# A nanobody against a GYD domain protein

The target is a GYD domain-containing protein from Nitrosopumilus sp., and the binder is a nanobody (VHH). All structures and binding effects described here come from calculation rather than experiment.

Target sequence: MVKFIVSIQPTVANGNSMIRDLKAVRNLEKEFKKFNAEAIYFYEFNGNKTFDIVMDIPKGSSMPEIVDPMFKKFKARITFQSVSTMDDLKKEIAKKEKKRESRSS

Starting nanobody: QVQLVESGGGLVQAGGSLRLSCAASGFPFGIEWMAWYRQAPGKEREWVAAINSESGITRYADSVKGRFTISRDNAKNTVYLQMNSLKPEDTAVYYCNVIEKLSSNLWENYWGQGTQVTVSA

The predicted pose of the binder on its target:
């Protein structure tokens, strides 16, 4: 699995519609939970409603496979950023250190 | 400024053919994938076909395999969808989608405004 931060930014009109009342927000949360989002953040950027979700995506997935479920649900500008946890980063650095040591030996 | 301009939609009889075009401009970092989606009235948007800019690998939804061909002119940053053996069920607004790779770990999508395809019985 590869961890992603997915940023979903609909148009101003669609974004306002998505959060127009508590029922709309609850429905939106249900949709995000279908992606197994571990965290969901809402904010505004230049007047556009924006949702950042943290989720895992199967390793080896192509970008069309990653984006299709999102594009079915959201007419939005969507940014996908693969990220490392601190544990993953530590493992990567440890591997690089072992590689340098073996070349020095 | 990013722009996506779709063209080539229209009315065609079942069994006929159409060729859609999507011209992309204003992508400074490079396009990784170009794709077509479609949406029929009252239905969710569905993926149709995609092409990778680097490898040229194509992928198709099962419903269009063997009938539709996606291709790209890298010099013009234009993607085409050749649609053959059209069926009334292919009637939809067809949308161009571009995935730009902004860095080694960052991607962003862009949508065109859509072009109508209507297939009469």
């Amino acid at each position: 699995m590869v961890k992603f931060i997915v940023s979903i930014q609909p148009t101003v009109a669609n974004g306002n519609s998505m959060i127009r009342d508590l029922k709309a927000v609850r429905n939106l949360e249900k949709e995000f939970k279908k992606f197994n989002a571990e965290a969901i953040y809402f904010y505004e950027f230049n007047g556009n409603k924006t949702f950042d979700i943290v989720m895992d995506i199967p390793k080896g997935s192509s970008m069309p496979e990653i984006v299709d479920p999102m594009f079915k649900k959201f007419k939005a500008r969507i940014t996908f950023q693969s990220v490392s946890t601190m544990d993953d980063l530590k493992k990567e650095i440890a591997k690089k250190e072992k590689k340098r040591e073996s070349r020095s030996s | 400024q990013v722009q996506l301009v779709e063209s080539g939609g229209g009315l065609v009889q079942a069994g006929g053919s159409l060729r859609l075009s999507c011209a992309a401009s204003g992508f400074p970092f490079g396009i990784e994938w170009m794709a077509w989606y479609r949406q029929a009235p009252g239905k969710e948007r569905e993926w149709v076909a995609a092409i990778n800019s680097e490898s040229g690998i194509t992928r198709y939804a099962d419903s269009v395999k063997g009938r539709f061909t996606i291709s790209r002119d890298n010099a013009k940053n234009t993607v085409y969808l050749q649609m053959n053996s059209l069926k009334p069920e292919d009637t939809a607004v067809y949308y161009c989608n571009v995935i730009e790779k902004l860095s080694s770990n960052l991607w962003e999508n862009y949508w065109g405004q859509g072009t109508q395809v209507t297939v009469s019985a």

Numbering runs sequentially along each chain, without an antibody scheme. The starting nanobody lays CDR3 alongside a target strand, pairing the backbones of its N105, W107 and N109 with target S82, F80 and I78. Its W33 and I99 meet a target helix around M63, while its Y37, N97, N109 and W111 surround target F71. Salt bridges join binder E44 to target K73 and binder E108 to target R77.

Each mutant makes swaps in the working design, the best nanobody so far, and is compared with it.

## 1. E32R and N109V

Binder E32, in CDR1, grazes target M63. Binder N109, in CDR3, rests against target F71 and I78 and hydrogen-bonds to the I78 backbone.

Computed binding goes down, and the starting design stays. No reliable bound structure emerges. Valine cannot make asparagine's side-chain hydrogen bond, but the charge reversal at 32 may also contribute.

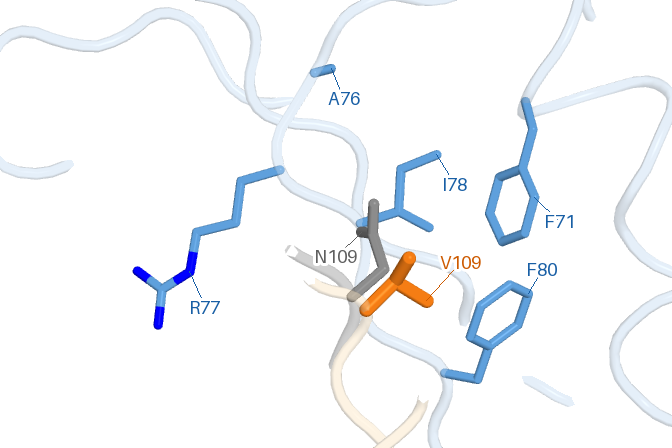
N109V near target F71, I78 and F80, with the old side chain in gray, the new one in orange and target residues in blue. Each close-up shows one of several predicted models, with close polar atoms joined by dashes; the text follows the consensus of the predictions, so the two can differ.

## 2. L106F and N109Y

Two CDR3 positions become aromatic: L106, which lies against target Q81, and N109, which touches target F71 and I78.

The mutant is predicted to bind far worse and is dropped. Its placement is uncertain. Tyrosine may be too bulky between the target's helix and strand, though its effect cannot be separated from the phenylalanine's.

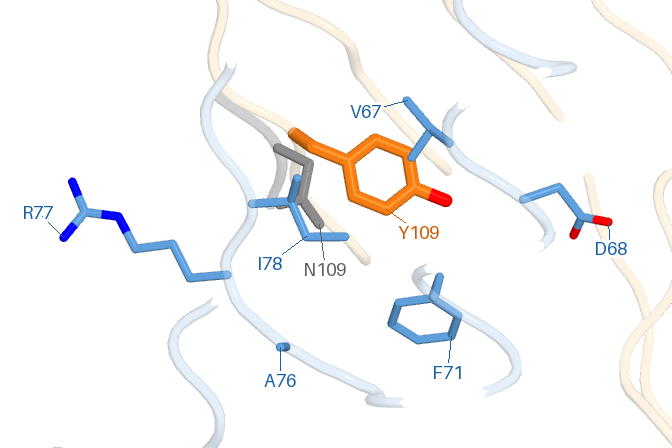
N109Y among target V67, D68, F71 and I78.

## 3. N105L and W107M

In CDR3, N105 hydrogen-bonds to the backbone of target S82, and W107 nestles against target F4, M63 and F80.

The calculation strongly disfavors the pair, which is discarded without a dependable bound model. Leucine has no polar side-chain group, and flexible methionine probably covers the hydrophobic patch less well than a broad indole ring.

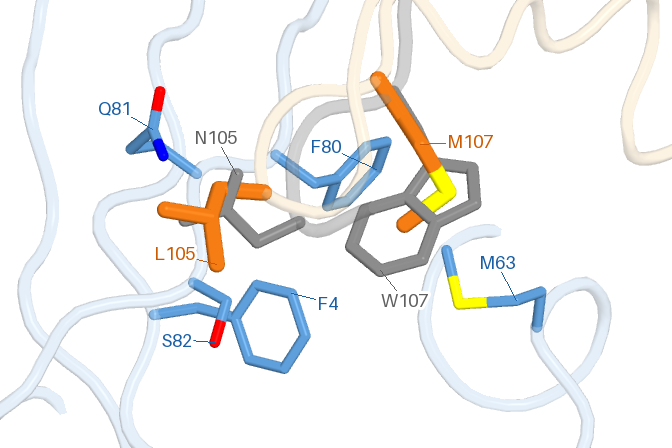
W107M and N105L with target F4, M63, F80 and S82.

## 4. I99P and L106F

Both swaps fall in CDR3, where I99 contacts target M63 and V67 and L106 contacts target Q81.

Predicted affinity is much lower, so neither is kept. The new contacts cannot be assigned. Proline removes a backbone NH and may distort the loop, but the phenylalanine could share the blame.

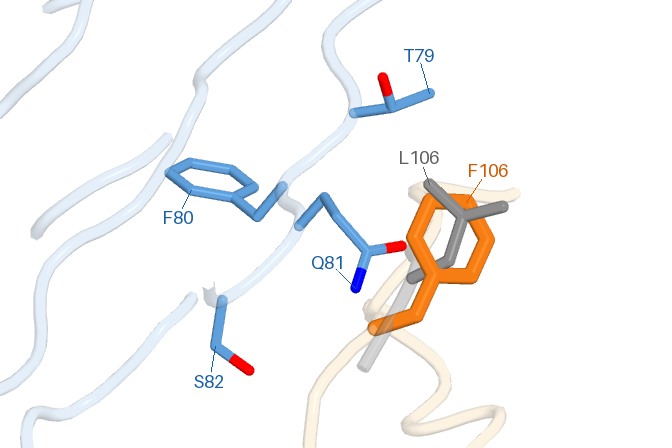
L106F beside target T79 through S82.

## 5. N105L and L106A

These CDR3 neighbors follow the target strand, N105 bonding to target S82 and L106 leaning on target Q81.

Computed binding falls sharply, and the mutant is set aside. With no clear docking arrangement to inspect, one plausible reading is that losing both a polar group and some packing surface loosens the strand pairing.

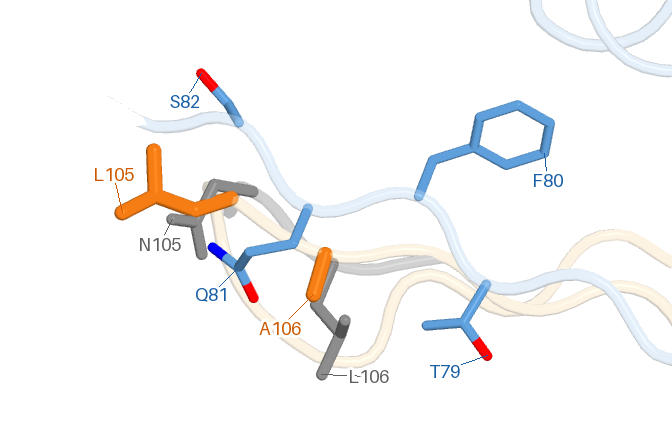
N105L and L106A opposite target T79 through S82.

## 6. A50K and N97V

Binder A50, in CDR2, only brushes target P64, while N97, in CDR3, sits against target F71.

Predicted affinity is about the same, and the working design is unchanged. Binder K50 reaches target P64, and V97 still meets target F71. The framework gains contacts around target F71 and K75, while binder W33 loses target M63. The gains and losses may roughly cancel.

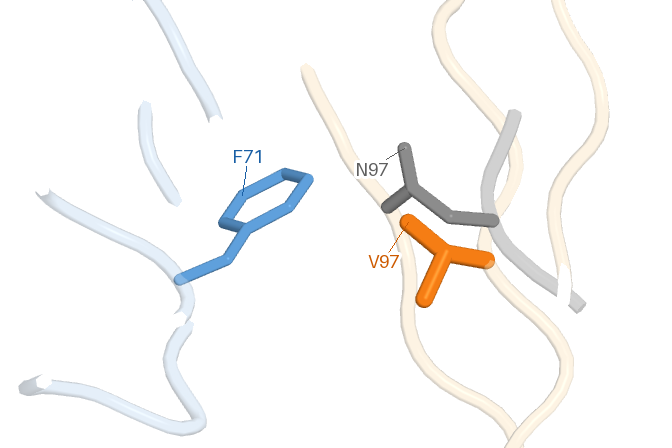
N97V next to target F71.

## 7. N105L and L106M

Leucine again replaces binder N105, the partner of target S82, while methionine replaces binder L106 against target Q81.

This mutant is strongly disfavored by the calculation and goes no further. Its binding geometry is unresolved. Every mutant containing N105L so far has fared badly, which suggests that leucine suits this polar site poorly, although it is never tested alone.

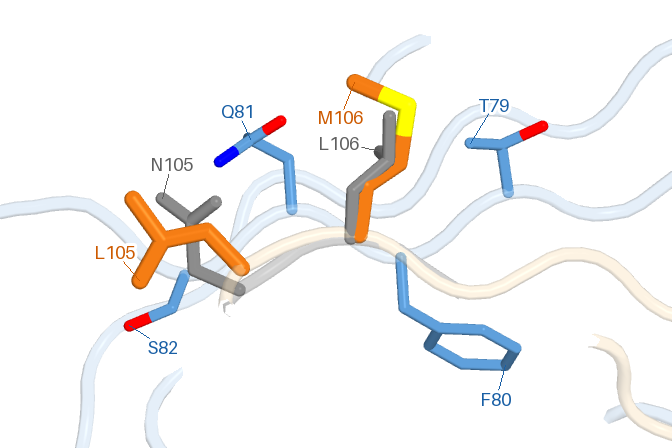
N105L and L106M along target T79 through S82.

## 8. R59E and N109K

Binder R59, in CDR2, makes glancing contact with target S62. Binder N109 lies against target F71 and I78.

Much weaker binding is predicted, and the starting design remains. The complex cannot be modelled with confidence. A lysine charge may be costly among hydrophobic neighbors, and the charge reversal at 59 could add its own penalty.

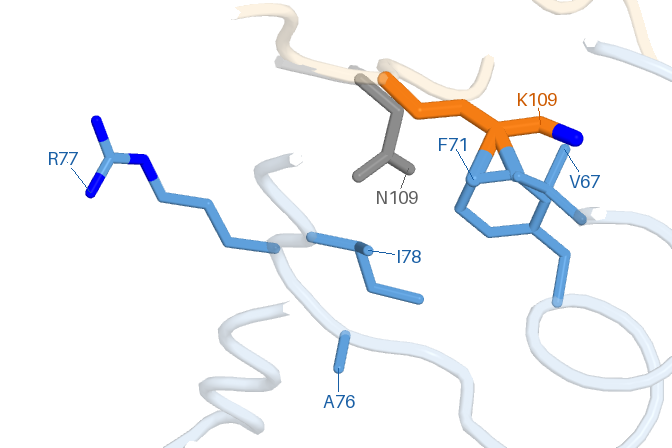
N109K near target V67, F71 and I78.

## 9. L106Y and E108D

In CDR3, L106 touches target Q81, and E108 forms the salt bridge with target R77.

Computed binding goes down steeply, and both swaps are dropped. No trustworthy structure shows why. Aspartate keeps the charge but may be too short for the bridge, or tyrosine may fit the strand poorly.

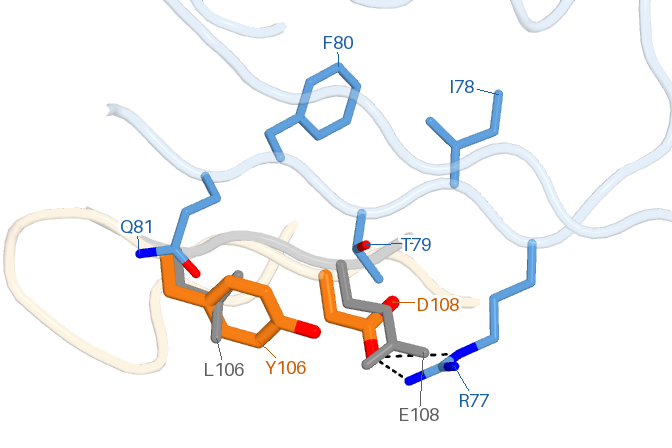
E108D and L106Y facing target R77, T79 and Q81.

## 10. N97D and N105R

Binder N97 contacts target F71 from the base of CDR3. Farther along the loop, N105 hydrogen-bonds to target S82.

The mutant is predicted to bind better and becomes the working design. Binder R105 keeps the bonds to target S82, adds hydrogen bonds with target Q81 and S84, and forms a salt bridge with target E92. Binder D97 stays against target F71. Arginine's reach and charge offer a likely explanation, but either swap may contribute.

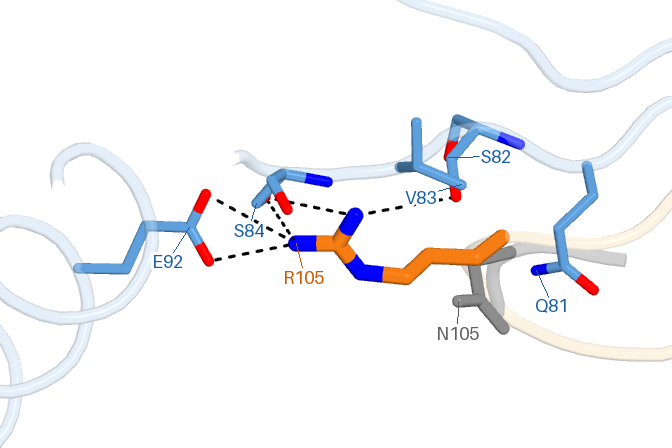
N105R with target Q81, S82, S84 and E92.

## 11. E32R and R105Y

Binder E32 skims target M63, while binder R105 holds the polar network with target Q81, S82, S84 and E92.

Predicted affinity is far lower, so the working design stands. The mutant finds no well-defined position on the target. Tyrosine cannot replace the salt bridge, and E32R, present in an earlier loss too, is also suspect.

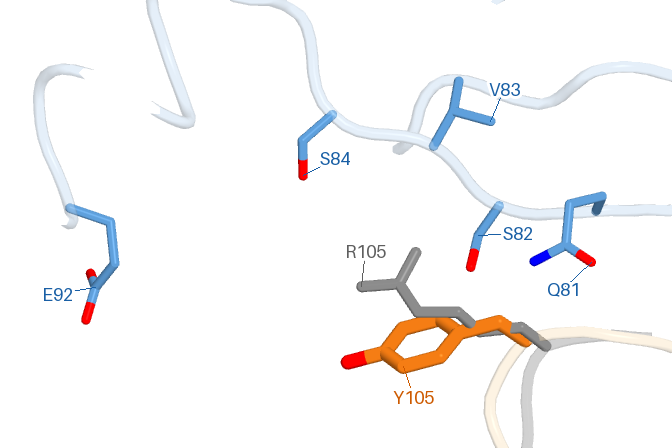
R105Y beside target Q81, S82, S84 and E92.

## 12. R105N and W107Y

Binder R105, bridged to target E92, reverts to asparagine. Binder W107, against target F4, M63 and F80, becomes a smaller aromatic.

The calculation heavily disfavors this mutant, and it is not retained. Its contacts are uncertain, but the reversion removes the positive charge, and tyrosine probably fills the hydrophobic patch less completely.

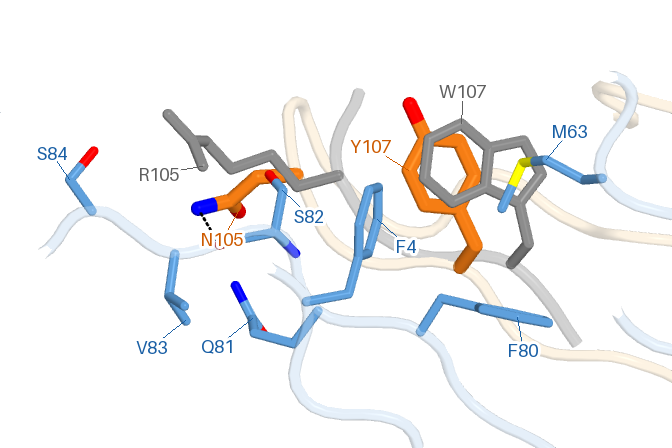
W107Y and R105N with target F4, M63, F80, S82 and S84.

## 13. I57T and N109L

Binder I57, in CDR2, has no lasting contact with the target. In the current working design, binder N109 rests against target V67.

Computed binding goes up by a large margin, and both swaps are carried forward. Binder L109 contacts target V67 and F71 and pairs its backbone with target I78. Framework R45 gains hydrogen bonds to the backbone of target F71 and F74.

Binder T57 still makes no steady contact, so leucine is the likelier cause, though it is not isolated. It may fit where valine is too short, tyrosine too large and lysine too polar.

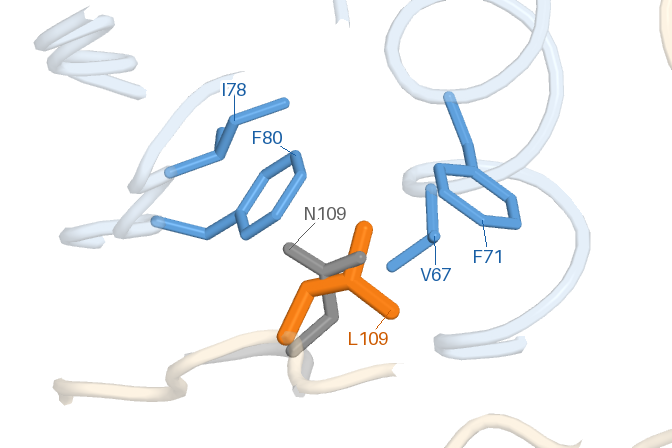
N109L amid target V67, F71, I78 and F80.

## 14. A50Y and R59M

Both swaps are in CDR2. Binder A50 now touches target P64, and binder R59 has a hydrogen bond to target S62 and a salt bridge to target E65.

The pair is favored by the calculation and joins the working design. Binder Y50 and M59 both lie against target P64. Covering the proline's nonpolar ring may more than repay the lost polar bonds, although each swap's share is unknown.

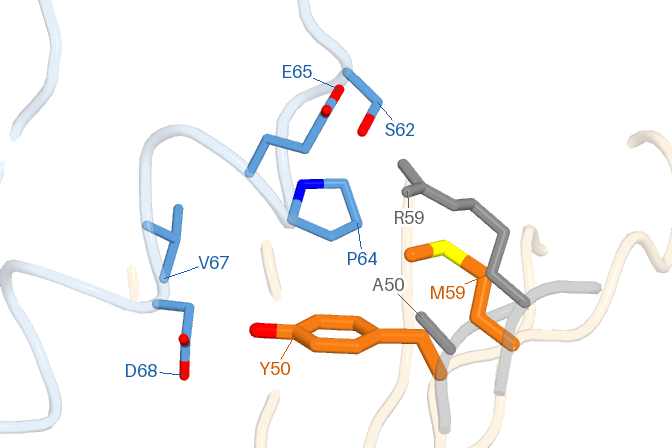
R59M and A50Y around target S62, P64 and E65.

## 15. L106R and E108V

Binder L106 contacts target Q81. Binder E108 lies against target R77 and T79, forming a salt bridge with the former.

Computed binding hardly moves, and the swaps are not adopted. Binder R106 touches target T79 and hydrogen-bonds to target Q81, while binder V108 keeps only target T79. Either the salt bridge is dispensable here or the new contacts compensate. Its loss alone therefore seems a doubtful explanation for mutant 9.

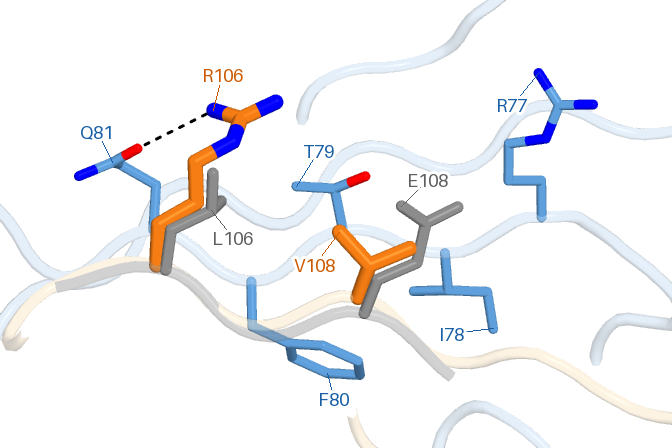
L106R and E108V across from target R77, T79 and Q81.

## 16. D97N and L106Q

Binder D97, against target F71, reverts to asparagine, and binder L106, against target Q81, becomes glutamine.

The mutant is predicted to bind much worse and is discarded. Binder N97 now scarcely meets target F71, while Q106 stays on target Q81. Since polar arginine seems tolerated at 106, suspicion falls on the loss of D97, but these small contact changes do not explain so large a drop.

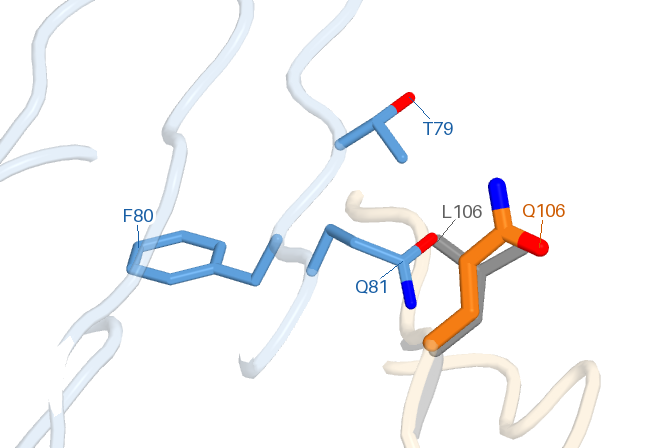
L106Q beside target T79, F80 and Q81.

## 17. S53T and L106R

Binder S53, in CDR2, makes no consistent target contact, and binder L106 leans on target Q81.

Predicted affinity is essentially level, leaving the working design in place. Binder T53 also lacks a steady partner. Binder R106 adds a hydrogen bond to target Q81, but its neighbor R105 loses one to target S82, perhaps an even trade.

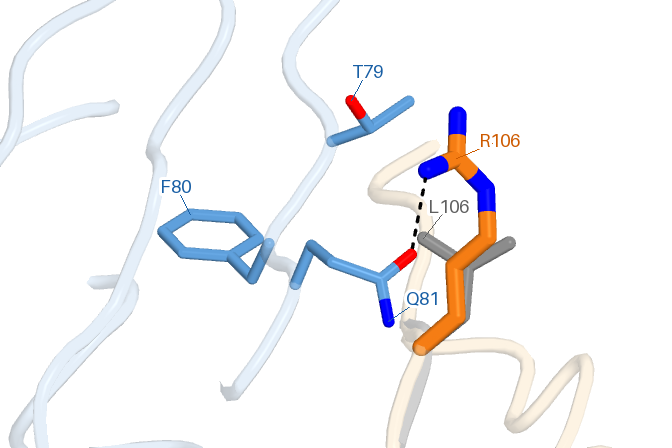
L106R with target T79, F80 and Q81.

## 18. Y50K and L106F

Binder Y50 covers target P64 from CDR2, and binder L106 meets target Q81 from CDR3.

Computed binding goes down, and neither swap is kept. Binder K50 still touches target P64, but binder M59 no longer does. Binder F106 spans target T79 and Q81. Poorer coverage of the proline is a plausible cause, though L106F also appears in earlier losses.

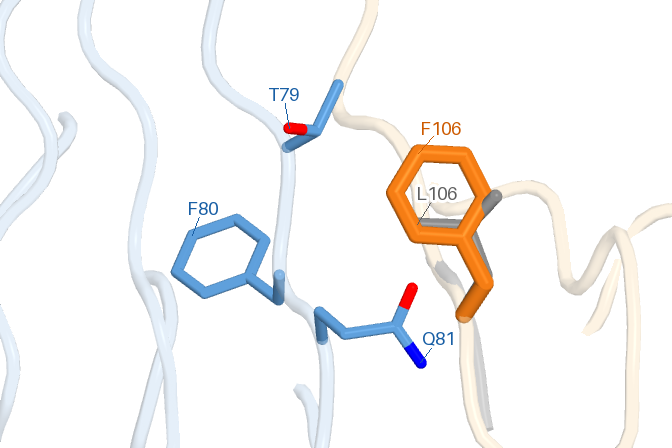
L106F against target T79, F80 and Q81.

## The final design and what the target wants

The best design is mutant 14, which carries A50Y, I57T, R59M, N97D, N105R and N109L. It is predicted to bind far better than the starting nanobody, and its interface is modelled with confidence.

Final nanobody: QVQLVESGGGLVQAGGSLRLSCAASGFPFGIEWMAWYRQAPGKEREWVAYINSESGTTMYADSVKGRFTISRDNAKNTVYLQMNSLKPEDTAVYYCDVIEKLSSRLWELYWGQGTQVTVSA

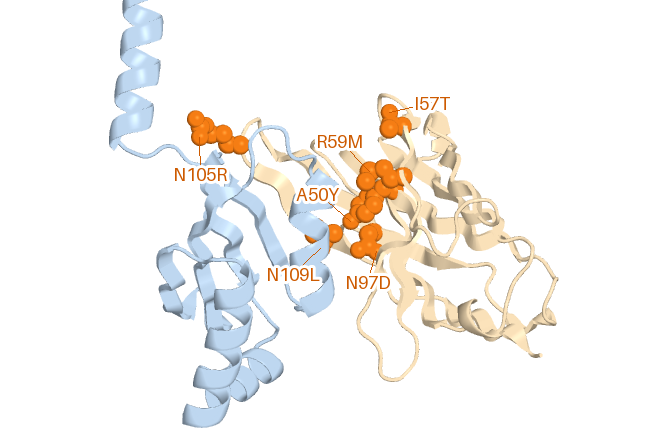
The whole final complex, with the target in pale blue, the binder in pale orange and side chains that differ from the start as orange spheres.

The predictions favor a CDR3 that pairs with the target backbone from I78 to S82 and matches each side chain to its surroundings. That means a long, positive arginine at binder 105 for target S84 and E92, tryptophan at 107 for target F4, M63 and F80, and a medium-sized, nonpolar leucine at 109 for target V67 and F71.

Along the helix, they favor binder Y50 and M59 over target P64, an aliphatic I99 against target M63 and V67, and D97 beside target F71, which framework Y37, R45 and W111 also enclose. Binder 106 and 108 appear to allow some variation, with arginine and valine tolerated together.

The disfavored mutants suggest avoiding leucine or tyrosine at binder 105, smaller side chains at 107, valine, tyrosine or lysine at 109, proline at 99, aromatics at 106 and arginine at 32. Because every swap is tested alongside another, these single-position preferences remain inferences.